User: The target is a rubredoxin-like domain-containing protein from Archaea, possibly just one domain of it, and the binder is an antibody Fv.

Target sequence: MIECVICGWEGEEKDLIMVPTCPDCTTGHLKLFRMIFRKDGTLECPKCSWRGPKEDAVWEPECPKCGSPYLREKQVQK

Starting design: VH: QVQLVQSGAEVKKPGSSVKVSCKASGGSFRNYLFSWVRQAPGQGLEWMGGILAAYGTINYAQKFQGRVTITADESTSTAYMELSSLRSEDTAVYYCARGQGYRTTFVFWGQGTLVTVSS VL: DIQMTQSPSSLSASVGDRVTITCRASQSVLLYLNWYQQKPGKAPKLLIYASSELVSGVPSRFSGSGSGTDFTLTISSLQPEDFATYYCQQSRSTPATFGQGTKVEIK

Backbone model:
Amino acid sequence: MIECVICGWEGEEKDLIMVPTCPDCTTGHLKLFRMIFRKDGTLECPKCSWRGPKEDAVWEPECPKCGSPYLREKQVQK
Amino acid sequence: QVQLVQSGAEVKKPGSSVKVSCKASGGSFRNYLFSWVRQAPGQGLEWMGGILAAYGTINYAQKFQGRVTITADESTSTAYMELSSLRSEDTAVYYCARGQGYRTTFVFWGQGTLVTVSS
Amino acid sequence: DIQMTQSPSSLSASVGDRVTITCRASQSVLLYLNWYQQKPGKAPKLLIYASSELVSGVPSRFSGSGSGTDFTLTISSLQPEDFATYYCQQSRSTPATFGQGTKVEIK
């Protein structure tokens, strides 16, 4: 059981989404910006202008409801 | 395009040390985890450790703690792995690999460095 | 440490066959699961990351699925160039850990 600590969404690991984040901006900081998906299939960071193929980004799980990266595991109570 | 070029093959005697280099080009260096992964002949892949220069963070697999030293030189975009007290079972190909930023998803790999330990 | 267990250790298949390789983690790795292909004498090549994301240029016959502890790599129609060893690897936590590998041989 996974909980989003921002909006209270609850669900399972399979319900999480993996989203690209900027490798130059996200090291040691909270993710702040959604990446731009360019028509040629590459990504661009809107903050620092990092650009590269999608496999070069840092892919992180996010809440499917609000997009927050602030997730925690909860013990399942039957 | 990111490329990782490693130093050449080495033949070492038991009890000695080896230092392998990995020069990165085509991208930012300090915000990316550089890891060392070895593969003994006919065996699987084994992560040894990695360095994230931006925070001076170095992690070693417990198996290698005390024998491995991983360093980086940002000015040359080069990572190093030194393995001491070599034994015959340390004969392997040693790969450097670069992560997705700080993550251990290894998108780029060096060509590998064969280290042979024999008496 | 998170232990990764692949199944099977090896398999033989014919060109055109559907091949399925499974990977189990000793504890949840969420979606932080990668698949690599390695041919003899070469470095591993990343095929799939984030459980199901295909690296650019990897043929669409490769697919990945799963979350938590159970993951699958599928080759929908095996080709002669797919003869290789395949590894899963978790990237959730340090130390990074690999499965033991699955050798795929062409029958």
């Amino acid at each position: 059981m996974i909980e989003c600590v921002i909006c209270g969404w609850e669900g399972e690991e399979k319900d999480l989404i993996m989203v690209p984040t900027c490798p130059d901006c996200t090291t040691g900081h909270l993710k702040l910006f959604r990446m731009i998906f360019r028509k040629d299939g590459t990504l661009e960071c809107p903050k620092c202008s990092w650009r590269g193929p999608k496999e070069d980004a840092v892919w992180e799980p996010e809440c499917p409801k609000c997009g927050s990266p602030y997730l925690r595991e909860k013990q399942v109570q039957k | 395009q990111v490329q990782l070029v490693q130093s050449g093959a080495e033949v070492k005697k038991p009890g000695s040390s080896v230092k392998v280099s990995c020069k990165a080009s085509g991208g930012s260096f300090r915000n990316y985890l550089f890891s060392w992964v070895r593969q003994a002949p006919g065996q699987g892949l084994e992560w040894m450790g990695g360095i994230l220069a931006a925070y001076g963070t170095i992690n070693y697999a417990q198996k290698f703690q005390g024998r491995v030293t991983i360093t980086a030189d940002e000015s040359t975009s080069t990572a190093y792995m030194e393995l001491s007290s070599l034994r015959s079972e340390d004969t392997a190909v040693y790969y450097c690999a670069r992560g997705q930023g700080y993550r251990t998803t290894f998108v780029f790999w060096g060509q590998g460095t064969l280290v042979t330990v024999s008496s | 440490d998170i232990q990764m267990t692949q199944s099977p250790s090896s398999l033989s298949a014919s060109v055109g066959d559907r091949v399925t390789i499974t990977c189990r983690a000793s504890q949840s790795v969420l979606l932080y699961l990668n698949w690599y292909q390695q041919k003899p004498g070469k470095a591993p090549k990343l095929l799939i990351y984030a459980s199901s994301e295909l690296v650019s240029g990897v043929p669409s016959r490769f697919s990945g699925s799963g979350s938590g502890t159970d993951f699958t790599l599928t080759i929908s129609s095996l080709q002669p160039e797919d003869f290789a060893t395949y590894y899963c690897q978790q990237s959730r936590s340090t130390p990074a850990t690999f499965g033991q590998g699955t050798k795929v041989e062409i029958k």

Where do they meet?

Reply: The site centers on the target stretch from Lys54 to Pro61, which runs from helix into strand and includes Glu55, Asp56, Trp59 and Glu60. The light chain also reaches the target's Glu13, Leu16 and Met18, while the heavy chain reaches Trp50 and the loop around Pro23. Numbering is sequential along each chain, not an antibody scheme. All structures and effects on binding described here come from computational prediction, not laboratory measurement.

User: What does heavy-chain R103F, in CDR-H3, do?

Reply: Predicted affinity falls sharply. Arg103 forms a salt bridge with the target's Glu60, and with phenylalanine there the complex has no reliable predicted arrangement. An uncharged ring cannot replace that charge pairing, which probably explains the loss. The starting sequence remains the working design.

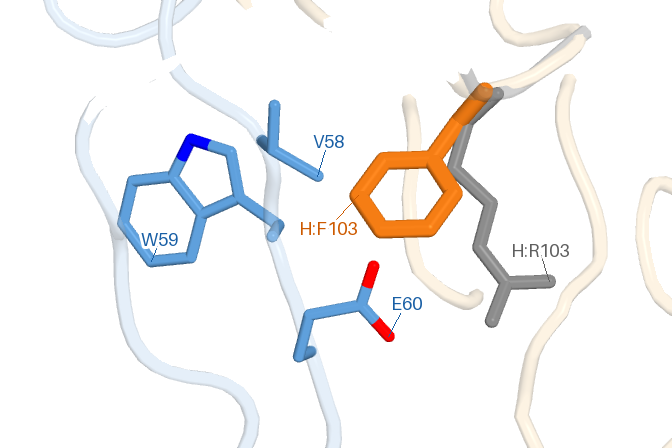
Heavy-chain R103F is overlaid on the earlier pose, with the old side chain gray, the new one orange, and target Val58, Trp59 and Glu60 blue. These views use one predicted model apiece and draw its polar contacts as dashes; the text follows the consensus of the predictions, so the two can differ.

User: And light-chain Y32K, in CDR-L1?

Reply: This mutant ranks worse and is dropped. Tyr32 rests against the target's Met18 and Pro61 and hydrogen-bonds to Glu60, whereas the lysine version cannot be placed with confidence. A charge may be unwelcome beside those nonpolar residues, even with a glutamate nearby.

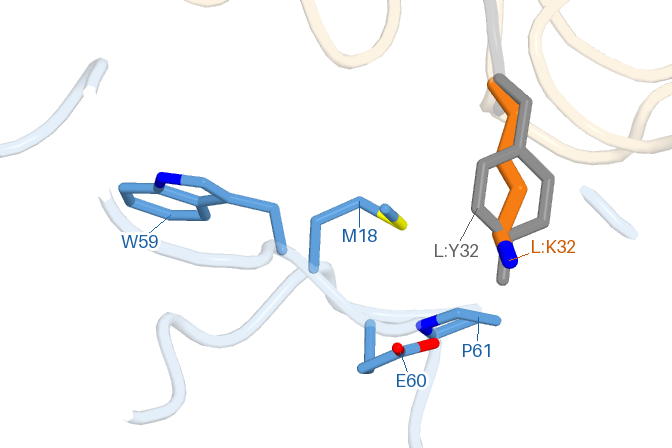
Light-chain Y32K is shown with target Met18, Trp59, Glu60 and Pro61.

User: How does heavy-chain S28R, in CDR-H1, fare?

Reply: It outperforms the start in silico and becomes the working design. Serine only grazes the target's Asp24. Arginine lies against Asp24 and Trp50, forms a salt bridge with Asp24 and hydrogen-bonds to Ser49. Its reach and charge seem to outweigh the loss of a salt bridge between light-chain Glu53 and target Lys54.

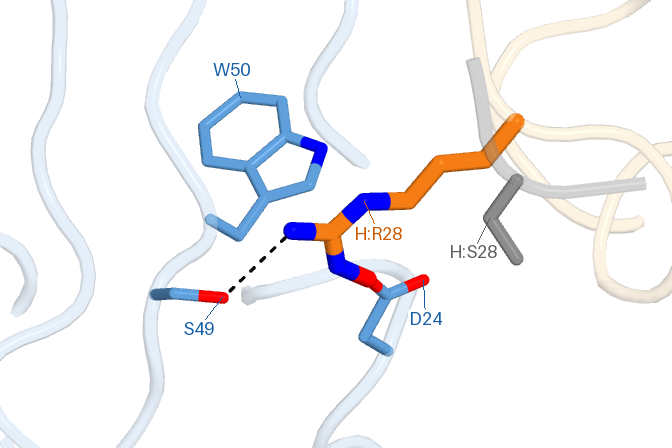
Heavy-chain S28R appears beside target Asp24, Ser49 and Trp50.

User: What about light-chain A50H, in CDR-L2?

Reply: It is expected to hurt, so alanine stays. Alanine touches the target's Met18, and histidine adds Trp59. Light-chain Glu53 regains its salt bridge, and heavy-chain Asn31 gains a hydrogen bond to the target's Asp24 backbone. However, light-chain Leu31 comes off target Leu16 and Glu53 comes off Trp59, so the larger ring may disturb its neighbors' fit.

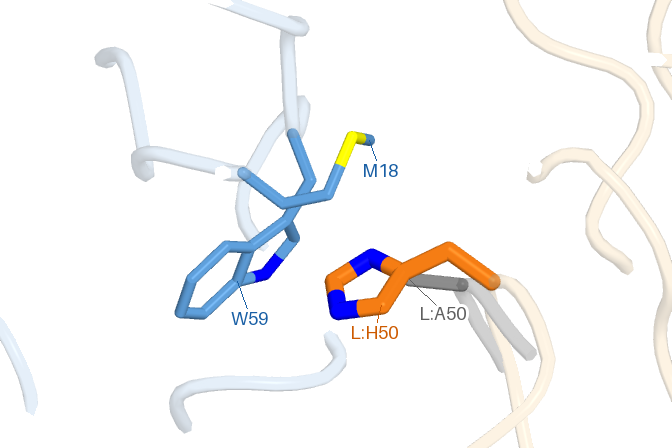
Light-chain A50H is drawn with target Met18 and Trp59.

User: What happens with heavy-chain Y102D, in CDR-H3?

Reply: The mutant ranks far worse and is discarded. Tyr102 sits against the target's Val58 and hydrogen-bonds to Glu60; with aspartate, no dependable binding mode emerges. The mutation likely both removes the ring's packing surface and brings a negative charge toward Glu60.

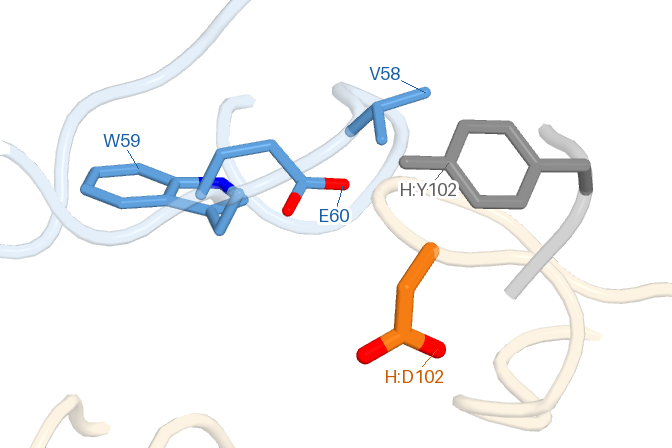
Heavy-chain Y102D is overlaid on the earlier pose near target Val58, Trp59 and Glu60.

User: And heavy-chain Y32L, in CDR-H1?

Reply: Predicted affinity falls, and the mutation is not kept. Tyrosine contacts the target's Pro23 and hydrogen-bonds to Trp50, while leucine makes no lasting contact. Hydrogen bonds from heavy-chain Arg28 to target Ser49 and from the light-chain Ser56 backbone to target Glu55 also go. Leucine seems to lack the reach and polar tip useful here.

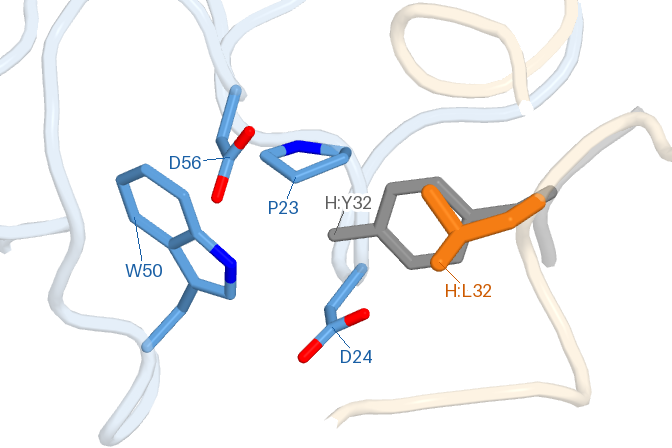
Heavy-chain Y32L is shown with target Pro23, Asp24, Trp50 and Asp56.

User: How does light-chain Y32F compare?

Reply: It ranks about the same, so the working design is unchanged. Phenylalanine keeps the packing against target Met18 and Pro61 but cannot hydrogen-bond to Glu60, and light-chain Tyr49 loses its bond to the target's Glu55 backbone. This suggests that nonpolar contact matters more than the hydroxyl at position 32.

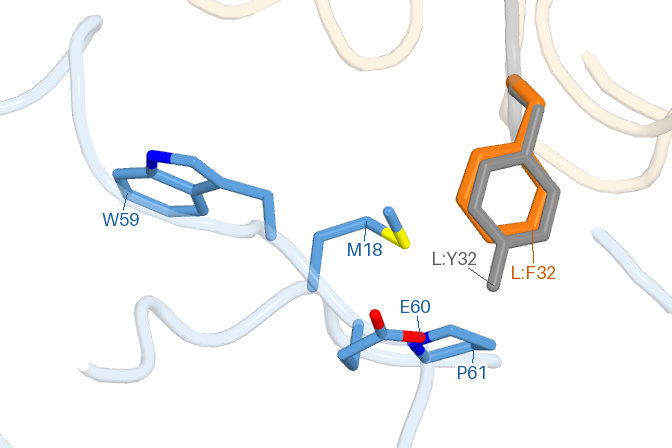
Light-chain Y32F appears with target Met18, Trp59, Glu60 and Pro61.

User: What does light-chain S28T, in CDR-L1, do?

Reply: Predicted affinity holds roughly level, and serine stays. Either side chain offers a hydroxyl that hydrogen-bonds to the target's Glu13, and threonine's extra methyl group appears to add little.

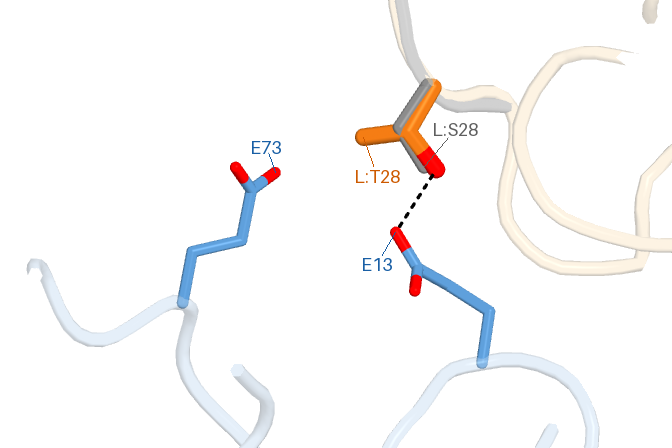
Light-chain S28T is drawn beside target Glu13 and Glu73.

User: And heavy-chain R103E?

Reply: It is predicted to impair binding severely and is rejected. Arginine's salt bridge to target Glu60 is no longer possible, and the antibody's placement becomes uncertain. Glutamate may repel Glu60, but since neutral phenylalanine also does badly, losing arginine's charge pairing is the likelier shared cause.

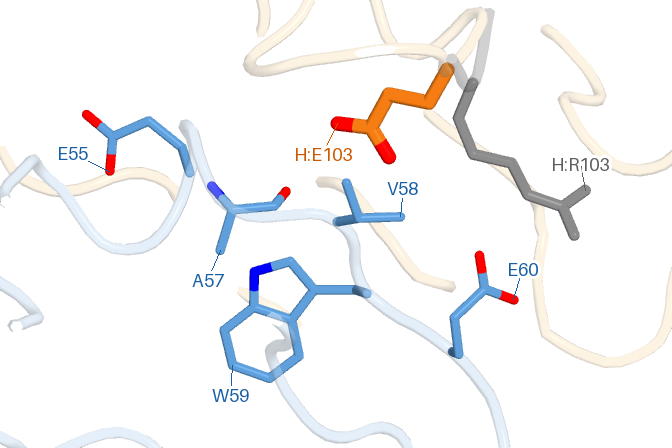
Heavy-chain R103E is overlaid on the earlier pose near target Glu55, Ala57, Val58, Trp59 and Glu60.

User: What about light-chain L31R, in CDR-L1?

Reply: This mutant underperforms in silico, so leucine is retained. Leucine lies against the target's Leu16 and Met18, but arginine keeps only Met18, and light-chain Tyr49 loses a hydrogen bond to target Lys54. Although much of the site is acidic, this patch seems to prefer a hydrophobic partner.

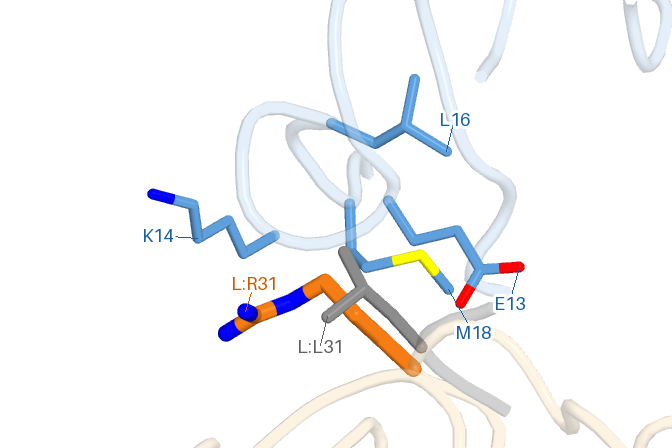
Light-chain L31R is shown with target Glu13, Lys14, Leu16 and Met18.

User: How does heavy-chain V107G, in CDR-H3, fare?

Reply: It ranks worse and is set aside. Valine presses against the target's Glu55, whereas glycine has no side chain to sustain that contact. Elsewhere, heavy-chain Tyr102 reaches target Thr26 and light-chain Glu53 pairs with target Lys54, but heavy-chain Arg28 and the light-chain Ser56 backbone lose their hydrogen bonds to target Ser49 and Glu55, respectively. Valine may help hold Glu55 in place between the antibody's chains.

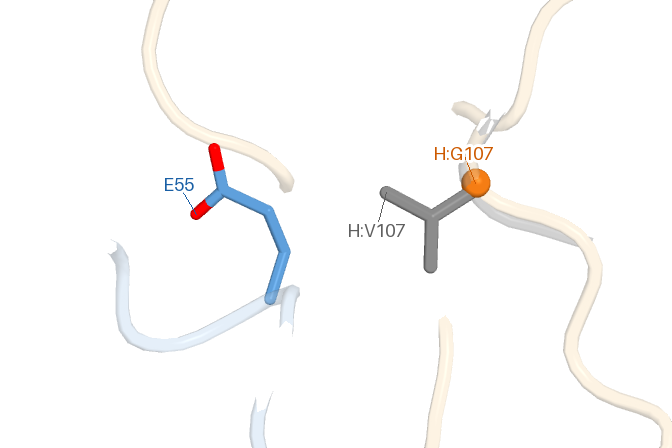
Heavy-chain V107G appears next to target Glu55.

User: And heavy-chain G99I, in the same loop?

Reply: Predicted affinity falls steeply, so glycine stays. Gly99 only brushes the target's Asp56, and the isoleucine mutant yields no trustworthy arrangement. Direct contacts do not explain this; the loop may need glycine's small size or backbone freedom to take its shape.

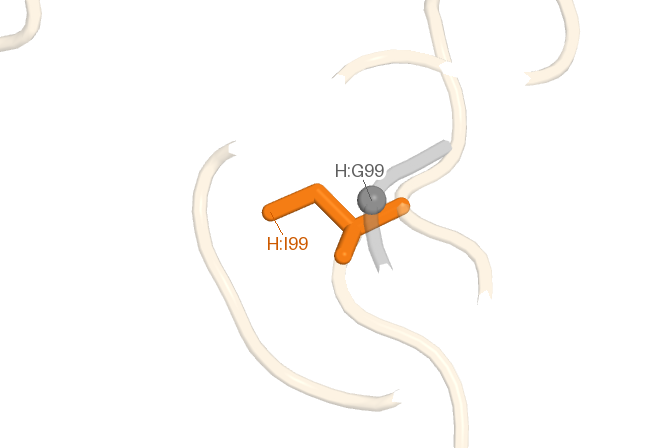
Heavy-chain G99I is overlaid on the earlier pose, with no target residue near enough to draw.

User: What happens with heavy-chain Y32R?

Reply: It is predicted to improve binding and joins S28R in the working design. Arginine gives up tyrosine's hydrogen bond to target Trp50, but keeps the Pro23 contact, hydrogen-bonds to the Pro23 backbone and forms a salt bridge with Asp24. Heavy-chain Arg28 meanwhile lets go of target Ser49 and Trp50. Taken with the leucine result, this suggests that the position needs a long hydrogen-bond donor, ideally a positive one.

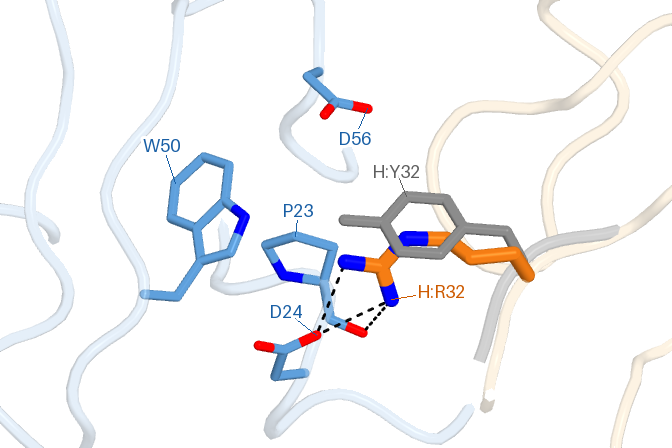
Heavy-chain Y32R is drawn with target Pro23, Asp24, Trp50 and Asp56.

User: What does heavy-chain F108Y, in CDR-H3, do?

Reply: The ranking hardly moves, and phenylalanine is kept. Either ring rests on the target's Asp56, and the added hydroxyl finds no new partner on the target.

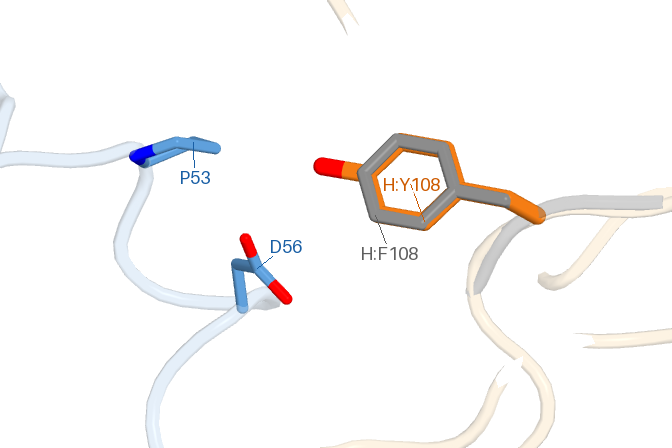
Heavy-chain F108Y is shown beside target Pro53 and Asp56.

User: How about light-chain Y32L?

Reply: Predicted affinity rises, and the working design takes this mutation. Leucine keeps tyrosine's contact with target Pro61 while giving up Met18 and the hydrogen bond to Glu60. Nearby, light-chain Leu30 now settles against target Leu16 and Pro61. A smaller nonpolar residue may let the loop fit more closely, which is consistent with phenylalanine changing little and charged lysine ranking worse.

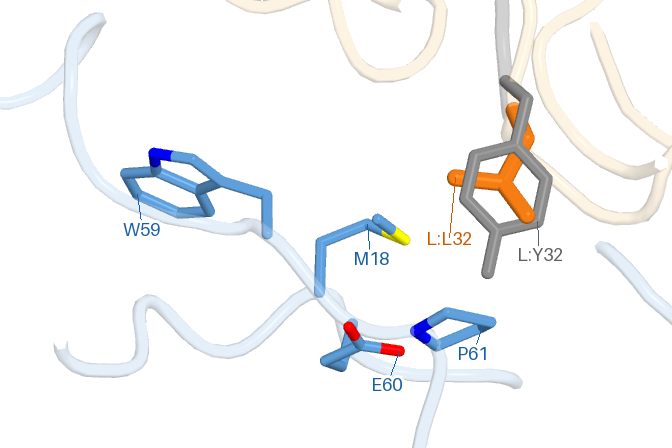
Light-chain Y32L appears with target Met18, Trp59, Glu60 and Pro61.

User: And light-chain V55E, in CDR-L2?

Reply: It is expected to hurt a great deal and is not adopted. Valine lies against the target's Glu55, and with glutamate in its place the docking is unreliable. Repulsion between closely spaced carboxylates is a plausible cause.

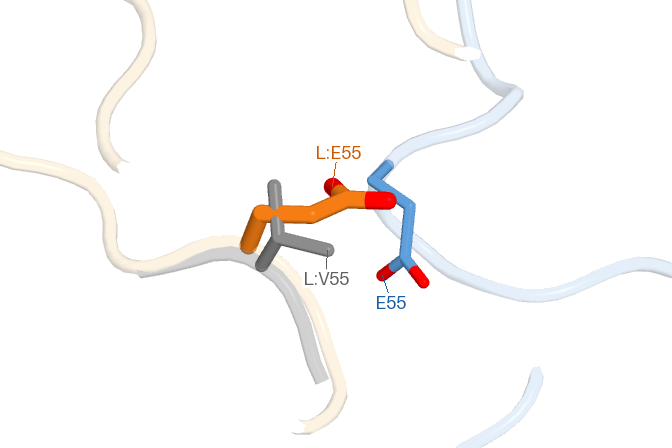
Light-chain V55E is overlaid on the earlier pose beside target Glu55.

User: What about heavy-chain Q100R, in CDR-H3?

Reply: The mutant underperforms by a wide margin in silico, so glutamine stays. Both residues hydrogen-bond to the target's Glu55 backbone, but arginine leans on Glu55 where glutamine leans on Ala57. Heavy-chain Tyr102 and Arg103 gain contacts with target Thr26 and Val58, respectively, while heavy-chain Phe108 leaves target Asp56. The longer side chain may shift the loop, though these changes do not clearly account for so large a drop.

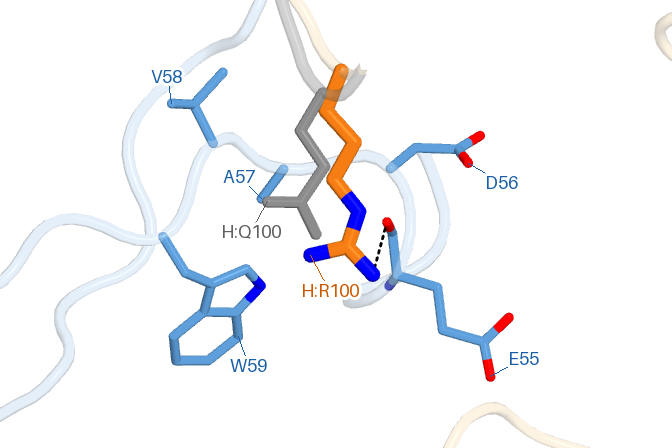
Heavy-chain Q100R is drawn with the target stretch from Glu55 to Trp59.

User: How does light-chain Y49F, in the framework, fare?

Reply: Predicted binding is essentially unchanged, and tyrosine remains. Phenylalanine loses the hydrogen bonds to target Lys54 and the Glu55 backbone, yet still lies against Glu55 and Trp59 and now against Lys54 too. The ring seems to supply most of what this position offers.

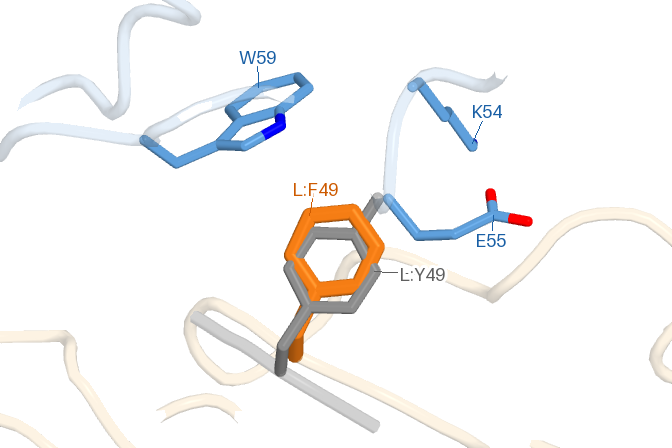
Light-chain Y49F is shown with target Lys54, Glu55 and Trp59.

User: Which design comes out best overall?

Reply: It is the one carrying heavy-chain S28R and Y32R with light-chain Y32L. It ranks far better than the start, and its interface is predicted with confidence.

Final design: VH: QVQLVQSGAEVKKPGSSVKVSCKASGGRFRNRLFSWVRQAPGQGLEWMGGILAAYGTINYAQKFQGRVTITADESTSTAYMELSSLRSEDTAVYYCARGQGYRTTFVFWGQGTLVTVSS VL: DIQMTQSPSSLSASVGDRVTITCRASQSVLLLLNWYQQKPGKAPKLLIYASSELVSGVPSRFSGSGSGTDFTLTISSLQPEDFATYYCQQSRSTPATFGQGTKVEIK

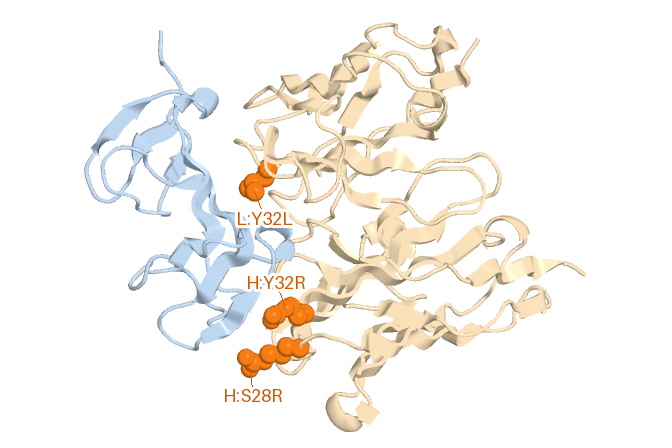
The whole final complex is shown with the target pale blue, the binder pale orange and the side chains that differ from the start as orange spheres.

User: What does this target want from a binder?

Reply: The predictions favor positive charge at particular acidic residues: arginines at heavy-chain 28 and 32 for target Asp24, and heavy-chain Arg103, alongside Tyr102, for target Glu60. In the rest of CDR-H3 they favor keeping Gly99, Gln100 and Val107, with either phenylalanine or tyrosine at 108.

On the light chain, they favor modestly sized nonpolar side chains: Leu31 against target Leu16 and Met18, Leu32 against Pro61, Ala50 against Met18 and Val55 against Glu55. Light-chain 49 accepts tyrosine or phenylalanine, and light-chain 28 serine or threonine.

They argue against acidic residues facing target Glu55 or Glu60, extra bulk at heavy-chain 99 or light-chain 50, and side chains too short to reach the target at heavy-chain 32 or 107. Positive charge also needs the right location, since it is predicted to impair binding at heavy-chain 100 and at light-chain 31 and 32.